# Nanobody side chains at the surface of a DUF1462 family protein

The target is a DUF1462 family protein from Bacillales, possibly just one domain of it.

Target sequence: MKPIELCVYGAEVTCPSCVNLPSSKETYEWLEAAIGRKYPEQPFTITYIDIHSPPENDVFKEFSARVIEEDLFYPVVTVEGTIVGEGNPRLKDVYSELEKYGYKAV

Starting nanobody, numbered sequentially along the chain: QVQLVESGGGLVRPGGSLRLSCAASGSDFIFDFMGWYRQAPGKQRELVARILPAGNTRYADSVKGRFTISRDNAKNAVYLQMNSLKPEDTAVYYCNAIKMDDDIIQYWGQGTQVTVSS

Folding the sequences together gives this model.
């Protein structure tokens, strides 16, 4: 099967009251590990995109602009372009979307 | 119920080292994040370091290269090795643990004092 592409769109938070929460980058690292444990035999890619400095890629640039313009609550997690979480992504929602693409837990 | 207990704080001269330990009790699960925060008098609590079960880490810029965080998943414990200590590191250090569930659930220790002084 083709590897599913996940993206985590986020930014560094400078708010002092927000230091108790995992960063967008830490959420990305957590998701990568969790998905890898759940589906160890099924390849996937997961990419972290800084919404203020997206890579030179039209898809990443356009979605990053959307996060900013629509004031979405980052980190925003997508599976093949579909939003599956904003802020605190729930693993059940991520897994449910992956399973629509034929991913099966071990 | 979950309890976090810190140890290893104390008084040390500039340039010295301390190792902080934090043990969790009352949980039958591995925390998604464990880490250390610190708070000096009159200042806001700040993140010092955080670590995932897989070993990924994050450090405050002010401690990079001097502090090392580690964890023991089997003991549900987290450690902070603090080297090259400076007076600016003087603070109460708090153990923190996070479970990523439907909500973000945080647990905090009582704190351990670290004093770096001549």
């Amino acid at each position: 099967m083709k590897p599913i592409e996940l993206c985590v769109y986020g930014a560094e938070v400078t708010c002092p009251s927000c230091v108790n929460l995992p960063s967008s980058k830490e959420t990305y690292e957590w998701l990568e590990a969790a998905i890898g444990r759940k589906y160890p035999e099924q390849p996937f890619t997961i990419t972290y995109i800084d919404i203020h400095s997206p890579p030179e890629n039209d898809v990443f640039k356009e979605f990053s602009a959307r996060v900013i313009e629509e004031d979405l609550f980052y980190p925003v997690v997508t599976v093949e372009g579909t939003i599956v979480g904003e802020g605190n992504p729930r693993l059940k929602d991520v897994y449910s979307e992956l399973e629509k693409y034929g991913y099966k837990a071990v | 119920q979950v309890q976090l207990v810190e140890s290893g704080g104390g008084l040390v001269r500039p340039g010295g080292s301390l190792r902080l330990s934090c043990a969790a009790s009352g949980s039958d699960f591995i925390f998604d994040f464990m880490g250390w925060y610190r708070q000096a008098p009159g200042k806001q609590r700040e993140l010092v370091a955080r670590i995932l079960p897989a070993g990924n880490t994050r450090y405050a810029d002010s401690v990079k290269g001097r502090f090392t965080i580690s964890r023991d998943n089997a003991k549900n414990a987290v450690y902070l090795q603090m080297n090259s200590l400076k007076p600016e590191d003087t603070a109460v250090y708090y153990c923190n643990a996070i479970k990523m569930d439907d909500d973000i659930i945080q647990y905090w220790g009582q704190g351990t004092q670290v004093t770096v002084s001549s």

All structures and outcomes below were predicted by a model, and none was measured in the lab.

## 1. M100I

M100, in the binder's CDR3, lay against target P22 and W30. The variant with isoleucine there came out behind the starting design in the prediction, so the start remained the parent. The model could not place it on the target with confidence. Isoleucine is shorter than methionine and branches next to the backbone, so it may have lacked the reach to cover those two rings.

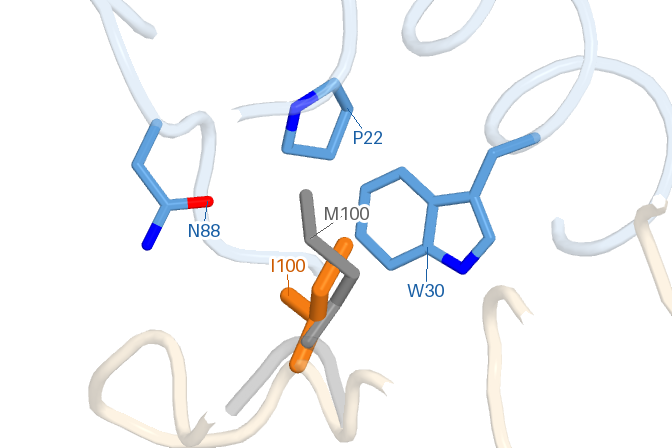
M100I laid onto the parent's pose near target P22, W30 and N88, with the old side chain gray, the new one orange and target residues blue. The close-ups each come from a single predicted structure, whose polar contacts are dashed; only those that persist from model to model count as bonds in the text.

## 2. D32P

D32, in CDR1, hydrogen-bonded to target W30 and also rested against it. Proline ranked far worse and was dropped. No reliable pose emerged. Proline has no polar side chain and restricts the backbone, and either could have unsettled this loop.

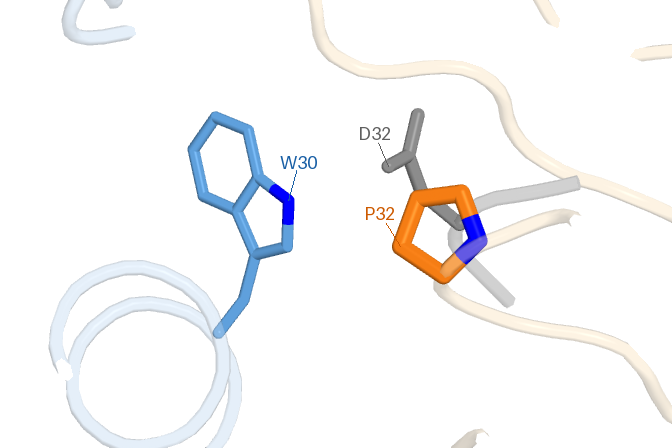
D32P beside target W30.

## 3. D102F

D102, in CDR3, used its backbone to hydrogen-bond to target N88. With phenylalanine in its place, the variant scored below the parent. The ring leaned on target R90, and the bond to N88 was gone. Aromatic rings often pair well with arginine, but an acid was probably the better neighbor for a target loop carrying R90, with K92 close by.

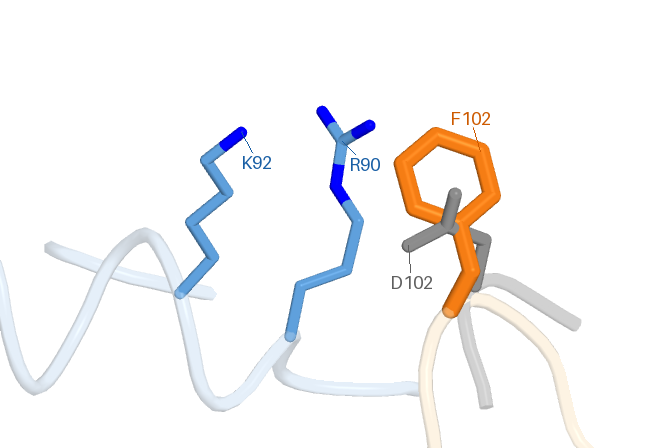
D102F with target R90 and K92.

## 4. N56D

N56, in CDR2, touched target E29. Swapping the amide for an acid underperformed in silico. D56 put a negative charge next to the glutamate, and since the two side chains are nearly the same shape, repulsion was the likely cost. Elsewhere, binder Y37 lost its hydrogen bond to the backbone of target V19, while binder D102 picked up contact with target R90.

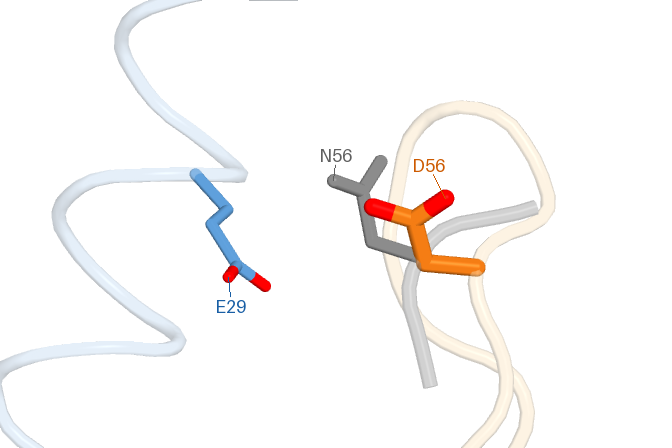
N56D next to target E29.

## 5. D32L

This variant replaced D32, the hydrogen-bonding neighbor of target W30, with leucine. It was less likely to bind, by the model. L32 made no lasting contact with the target, and its surroundings shifted. Binder F31 reached target R37, binder L52 traded target W30 for E26, and binder F33 and R58 stopped packing on E26. Sitting beside a tryptophan apparently did not make this a good site for a hydrophobic residue.

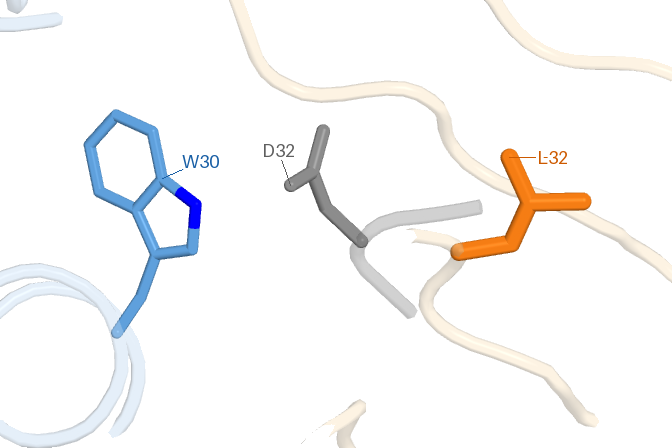
D32L beside target W30.

## 6. F33L

F33, in CDR1, bridged target P22, E26 and W30. Leucine ranked worse, and the starting design stayed the parent. The predicted pose was too uncertain to read contacts from. Leucine keeps the hydrophobic character but lacks the flat ring, which may be needed to touch all three residues at once.

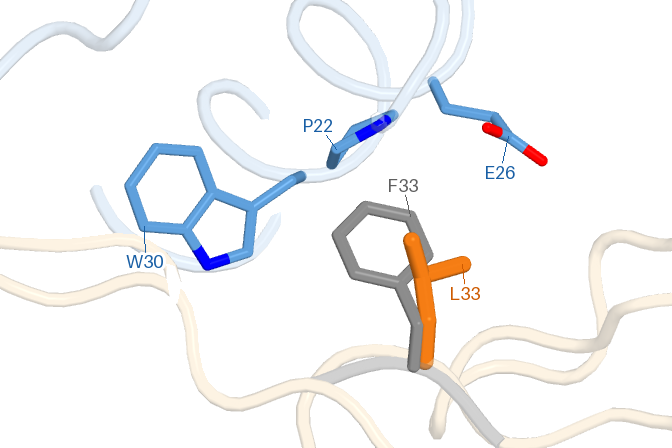
F33L among target P22, E26 and W30.

## 7. I104L

I104, in CDR3, sat against target L21, P22 and N88. Leucine came out about level with the parent and was not kept. It touched the same three residues, suggesting that this patch accepts either branching pattern. Binder M100 gained contact with N88, and binder D102 lost its backbone hydrogen bond to that residue, with no clear net effect.

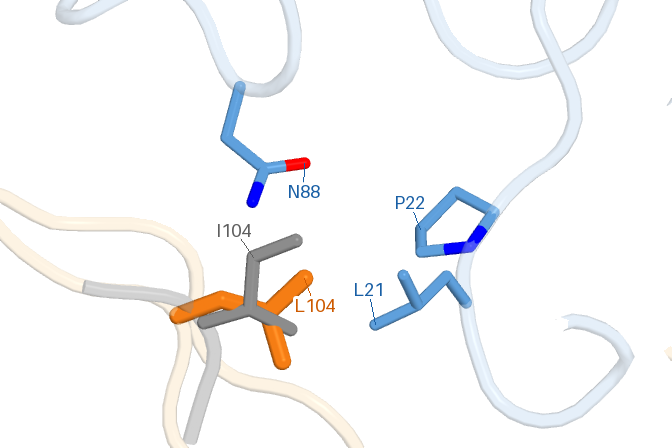
I104L with target L21, P22 and N88.

## 8. M100W

Here M100, which covered target P22 and W30, became tryptophan. The variant outperformed the starting design in silico and became the new parent.

W100 kept both contacts and extended to target T27, N88 and P89. It hydrogen-bonded to the backbone of P89, while its own backbone bonded to W30. The indole seemed to fill a space between the target's helix and loop that methionine only partly occupied, which would also explain why the shorter isoleucine did poorly.

Other contacts moved too. Binder D101 formed a backbone-to-backbone bond with target L91, binder D102 shifted from target N88 to R90, and binder R50 gained a bond to the backbone of target V19. Binder Q106 and W108 no longer packed against target N20.

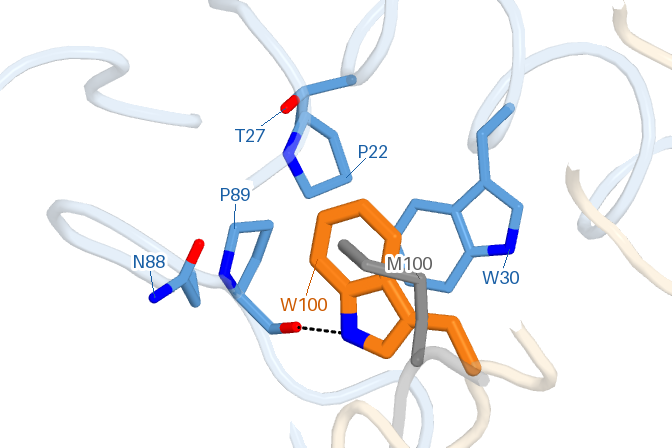
M100W among target P22, T27, W30, N88 and P89.

## 9. F33Y

In the M100W parent, F33 still touched target P22, E26 and W30. Tyrosine scored far below it and was discarded. The model found no dependable pose. Since the only addition was a hydroxyl, the site may be too tight for it, or may bury it without a hydrogen-bonding partner. An aromatic ring alone was not enough.

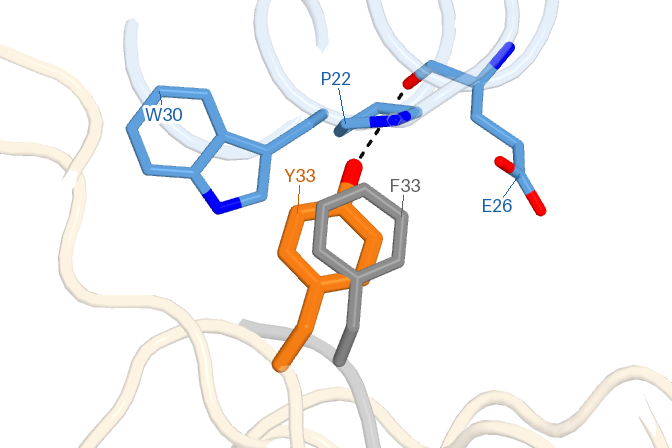
F33Y among target P22, E26 and W30.

## 10. R58N

R58, in CDR2, lay against target E26 and formed a salt bridge with it. Asparagine left the ranking essentially unchanged, and the parent kept its arginine. N58 still touched E26, now through a hydrogen bond. A neutral polar partner seemed sufficient, perhaps because binder R50 also supplied a positive charge to that glutamate.

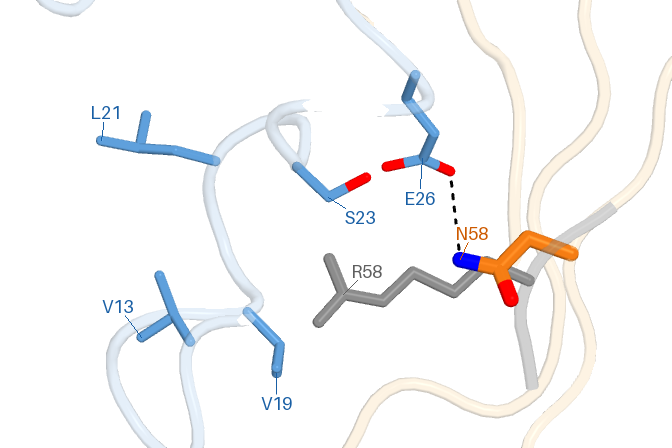
R58N with target V13, V19, L21, S23 and E26.

## 11. D102I

In this parent, D102 rested on target R90 and K92 and hydrogen-bonded to the backbone of L91 and K92. The isoleucine variant fell far behind in the prediction. I102 only grazed R90, and the backbone bond between binder D101 and target L91 disappeared as well. Isoleucine cannot accept hydrogen bonds through its side chain or complement nearby positive charges. Together with D102F, this suggested that the small acid helped hold CDR3 against the target.

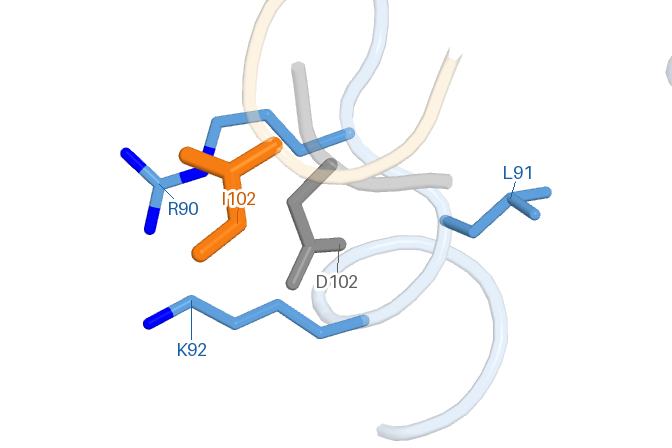
D102I with target R90, L91 and K92.

## 12. D32G

D32, still touching and hydrogen-bonding to target W30, was cut back to glycine. The result ranked far worse than the parent. There was no trustworthy pose to inspect, though glycine would remove the side chain's contacts and could loosen CDR1. Rigid, hydrophobic and minimal replacements had all lost, pointing to a preference for aspartate without showing which of its properties mattered most.

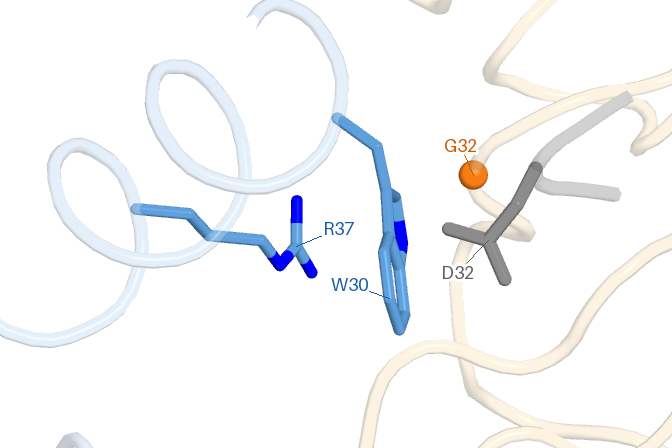
D32G with target W30 and R37.

## 13. F33L

The leucine swap at F33, the ring against target P22, E26 and W30, was now made in the M100W parent. By the model, it was far less likely to bind. Once again the pose was uncertain. The larger W100 touched P22 and W30 too, but apparently could not make up for the missing phenylalanine.

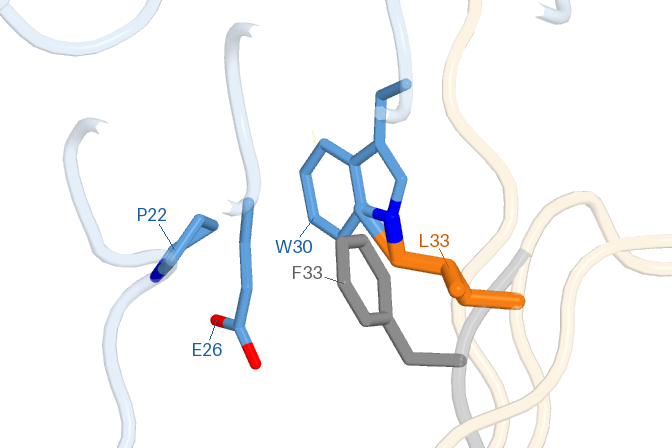
F33L in the M100W background, with target P22, E26 and W30.

## 14. N56L

N56, the binder residue touching target E29, was changed to leucine. This variant scored below the parent. L56 still reached E29, but binder R58 lost its packing against target E26. Leucine avoids the repulsion that aspartate brought, yet offers a carboxylate nothing polar. A neutral amide probably suited this spot better than either.

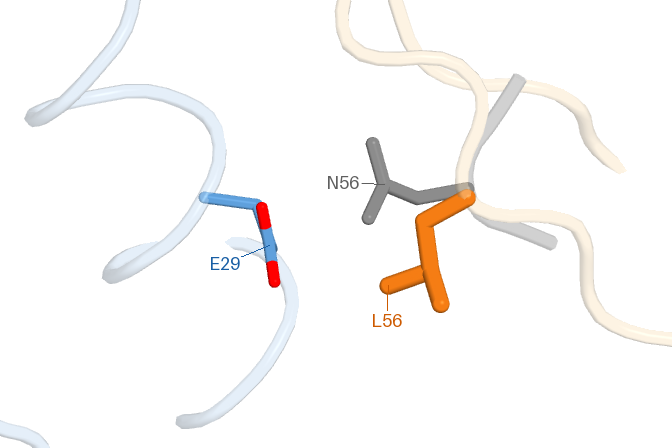
N56L next to target E29.

## 15. P53R

P53, in CDR2, had no consistent contact with the target. Arginine came out far ahead in the prediction, making M100W/P53R the parent.

R53 lay against target R37, despite the matching charges, and binder D32 lost its hydrogen bond to target W30. The contacts did not fully explain so large a gain. Arginines can stack through their flat guanidinium groups, and the salt bridge between D32 and R37 in this design may have softened the repulsion. Removing proline could also have let CDR2 settle differently.

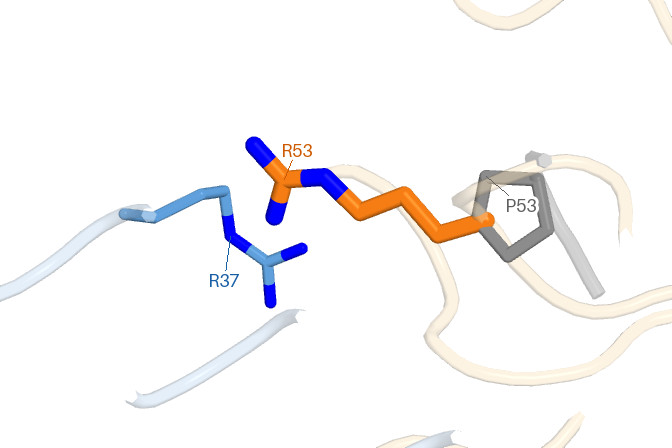
P53R beside target R37.

## 16. R53Y

R53, which rested on the like-charged target R37, was swapped for tyrosine. The two ranked about equally, so arginine stayed. Y53 packed against target A33 and R37 and hydrogen-bonded to R37 and the backbone of A34. Binder D32 regained its bond to target W30 but lost its salt bridge to R37, and the backbone of binder W100 lost its bond to W30. Positive charge therefore seemed unnecessary at position 53. What arginine and tyrosine shared was a long side chain with a flat group that reached R37, and neither constrains the backbone as proline does.

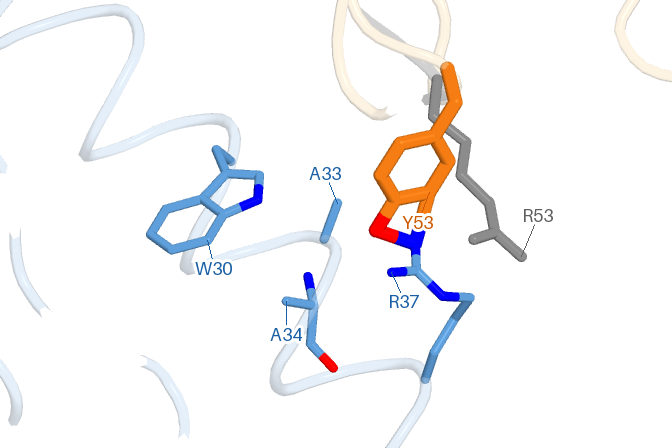
R53Y with target W30, A33, A34 and R37.

## 17. F33I

F33, still spanning target P22, E26 and W30, was replaced with isoleucine. The variant underperformed the parent by a wide margin and was not carried forward. I33 held on to P22 alone. Binder I98 lost P22, binder L47 lost target V19, and the salt bridge from binder D32 to target R37 broke. New contacts from binder L52, I104 and W108, to target E26, P22 and N20 respectively, did not compensate. With leucine and isoleucine lacking the ring and tyrosine adding a hydroxyl, the site appeared closely matched to phenylalanine.

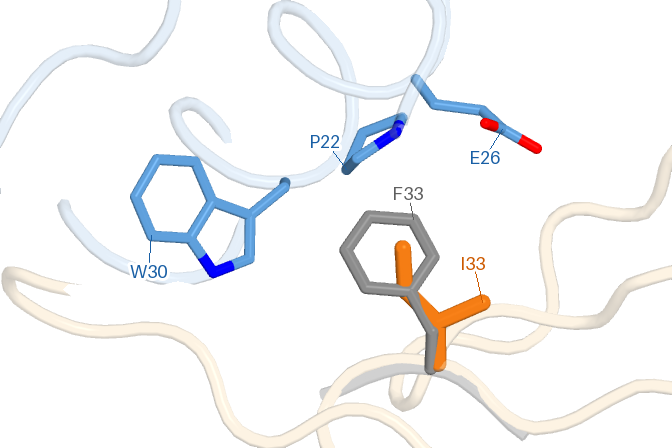
F33I among target P22, E26 and W30.

## What this target wants from a binder

The best design overall was P53R/M100W. It ranked far better than the start and had a confidently predicted interface.

Final sequence: QVQLVESGGGLVRPGGSLRLSCAASGSDFIFDFMGWYRQAPGKQRELVARILRAGNTRYADSVKGRFTISRDNAKNAVYLQMNSLKPEDTAVYYCNAIKWDDDIIQYWGQGTQVTVSS

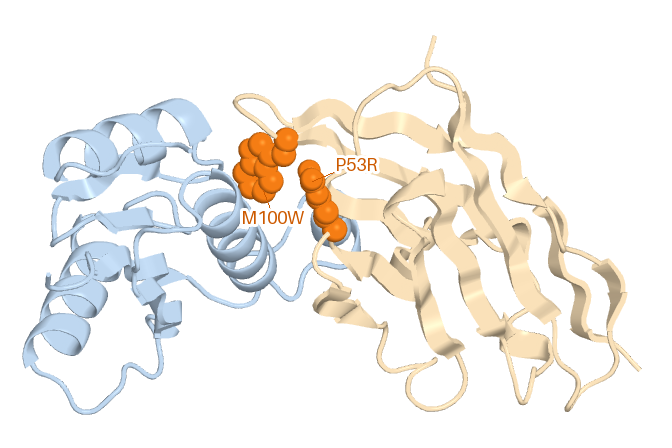
The whole final complex, with the target pale blue, the binder pale orange and the P53R and M100W side chains as orange spheres.

The predictions favored covering target P22 and W30 with aromatic side chains: phenylalanine at binder position 33 and tryptophan at 100, where it also reached target T27, N88 and P89. Beside them, either isoleucine or leucine served at binder position 104.

Around that core, they favored aspartate at binder position 32, by target W30 and R37, and at 102, against target R90 to K92. Binder position 53 did best with arginine or tyrosine reaching target R37. Neutral asparagine was preferred at binder position 56, facing target E29, while 58 could meet target E26 with arginine or asparagine. Binder Y37, L47, R50 and Q106 held the target stretch from V19 to L21, but were never swapped, so their preferences remain unknown.

The swaps to avoid, by the model, were leucine, isoleucine or tyrosine at binder position 33, isoleucine at 100, hydrophobic residues at 32, 56 or 102, proline or glycine at 32, and an acid facing target E29.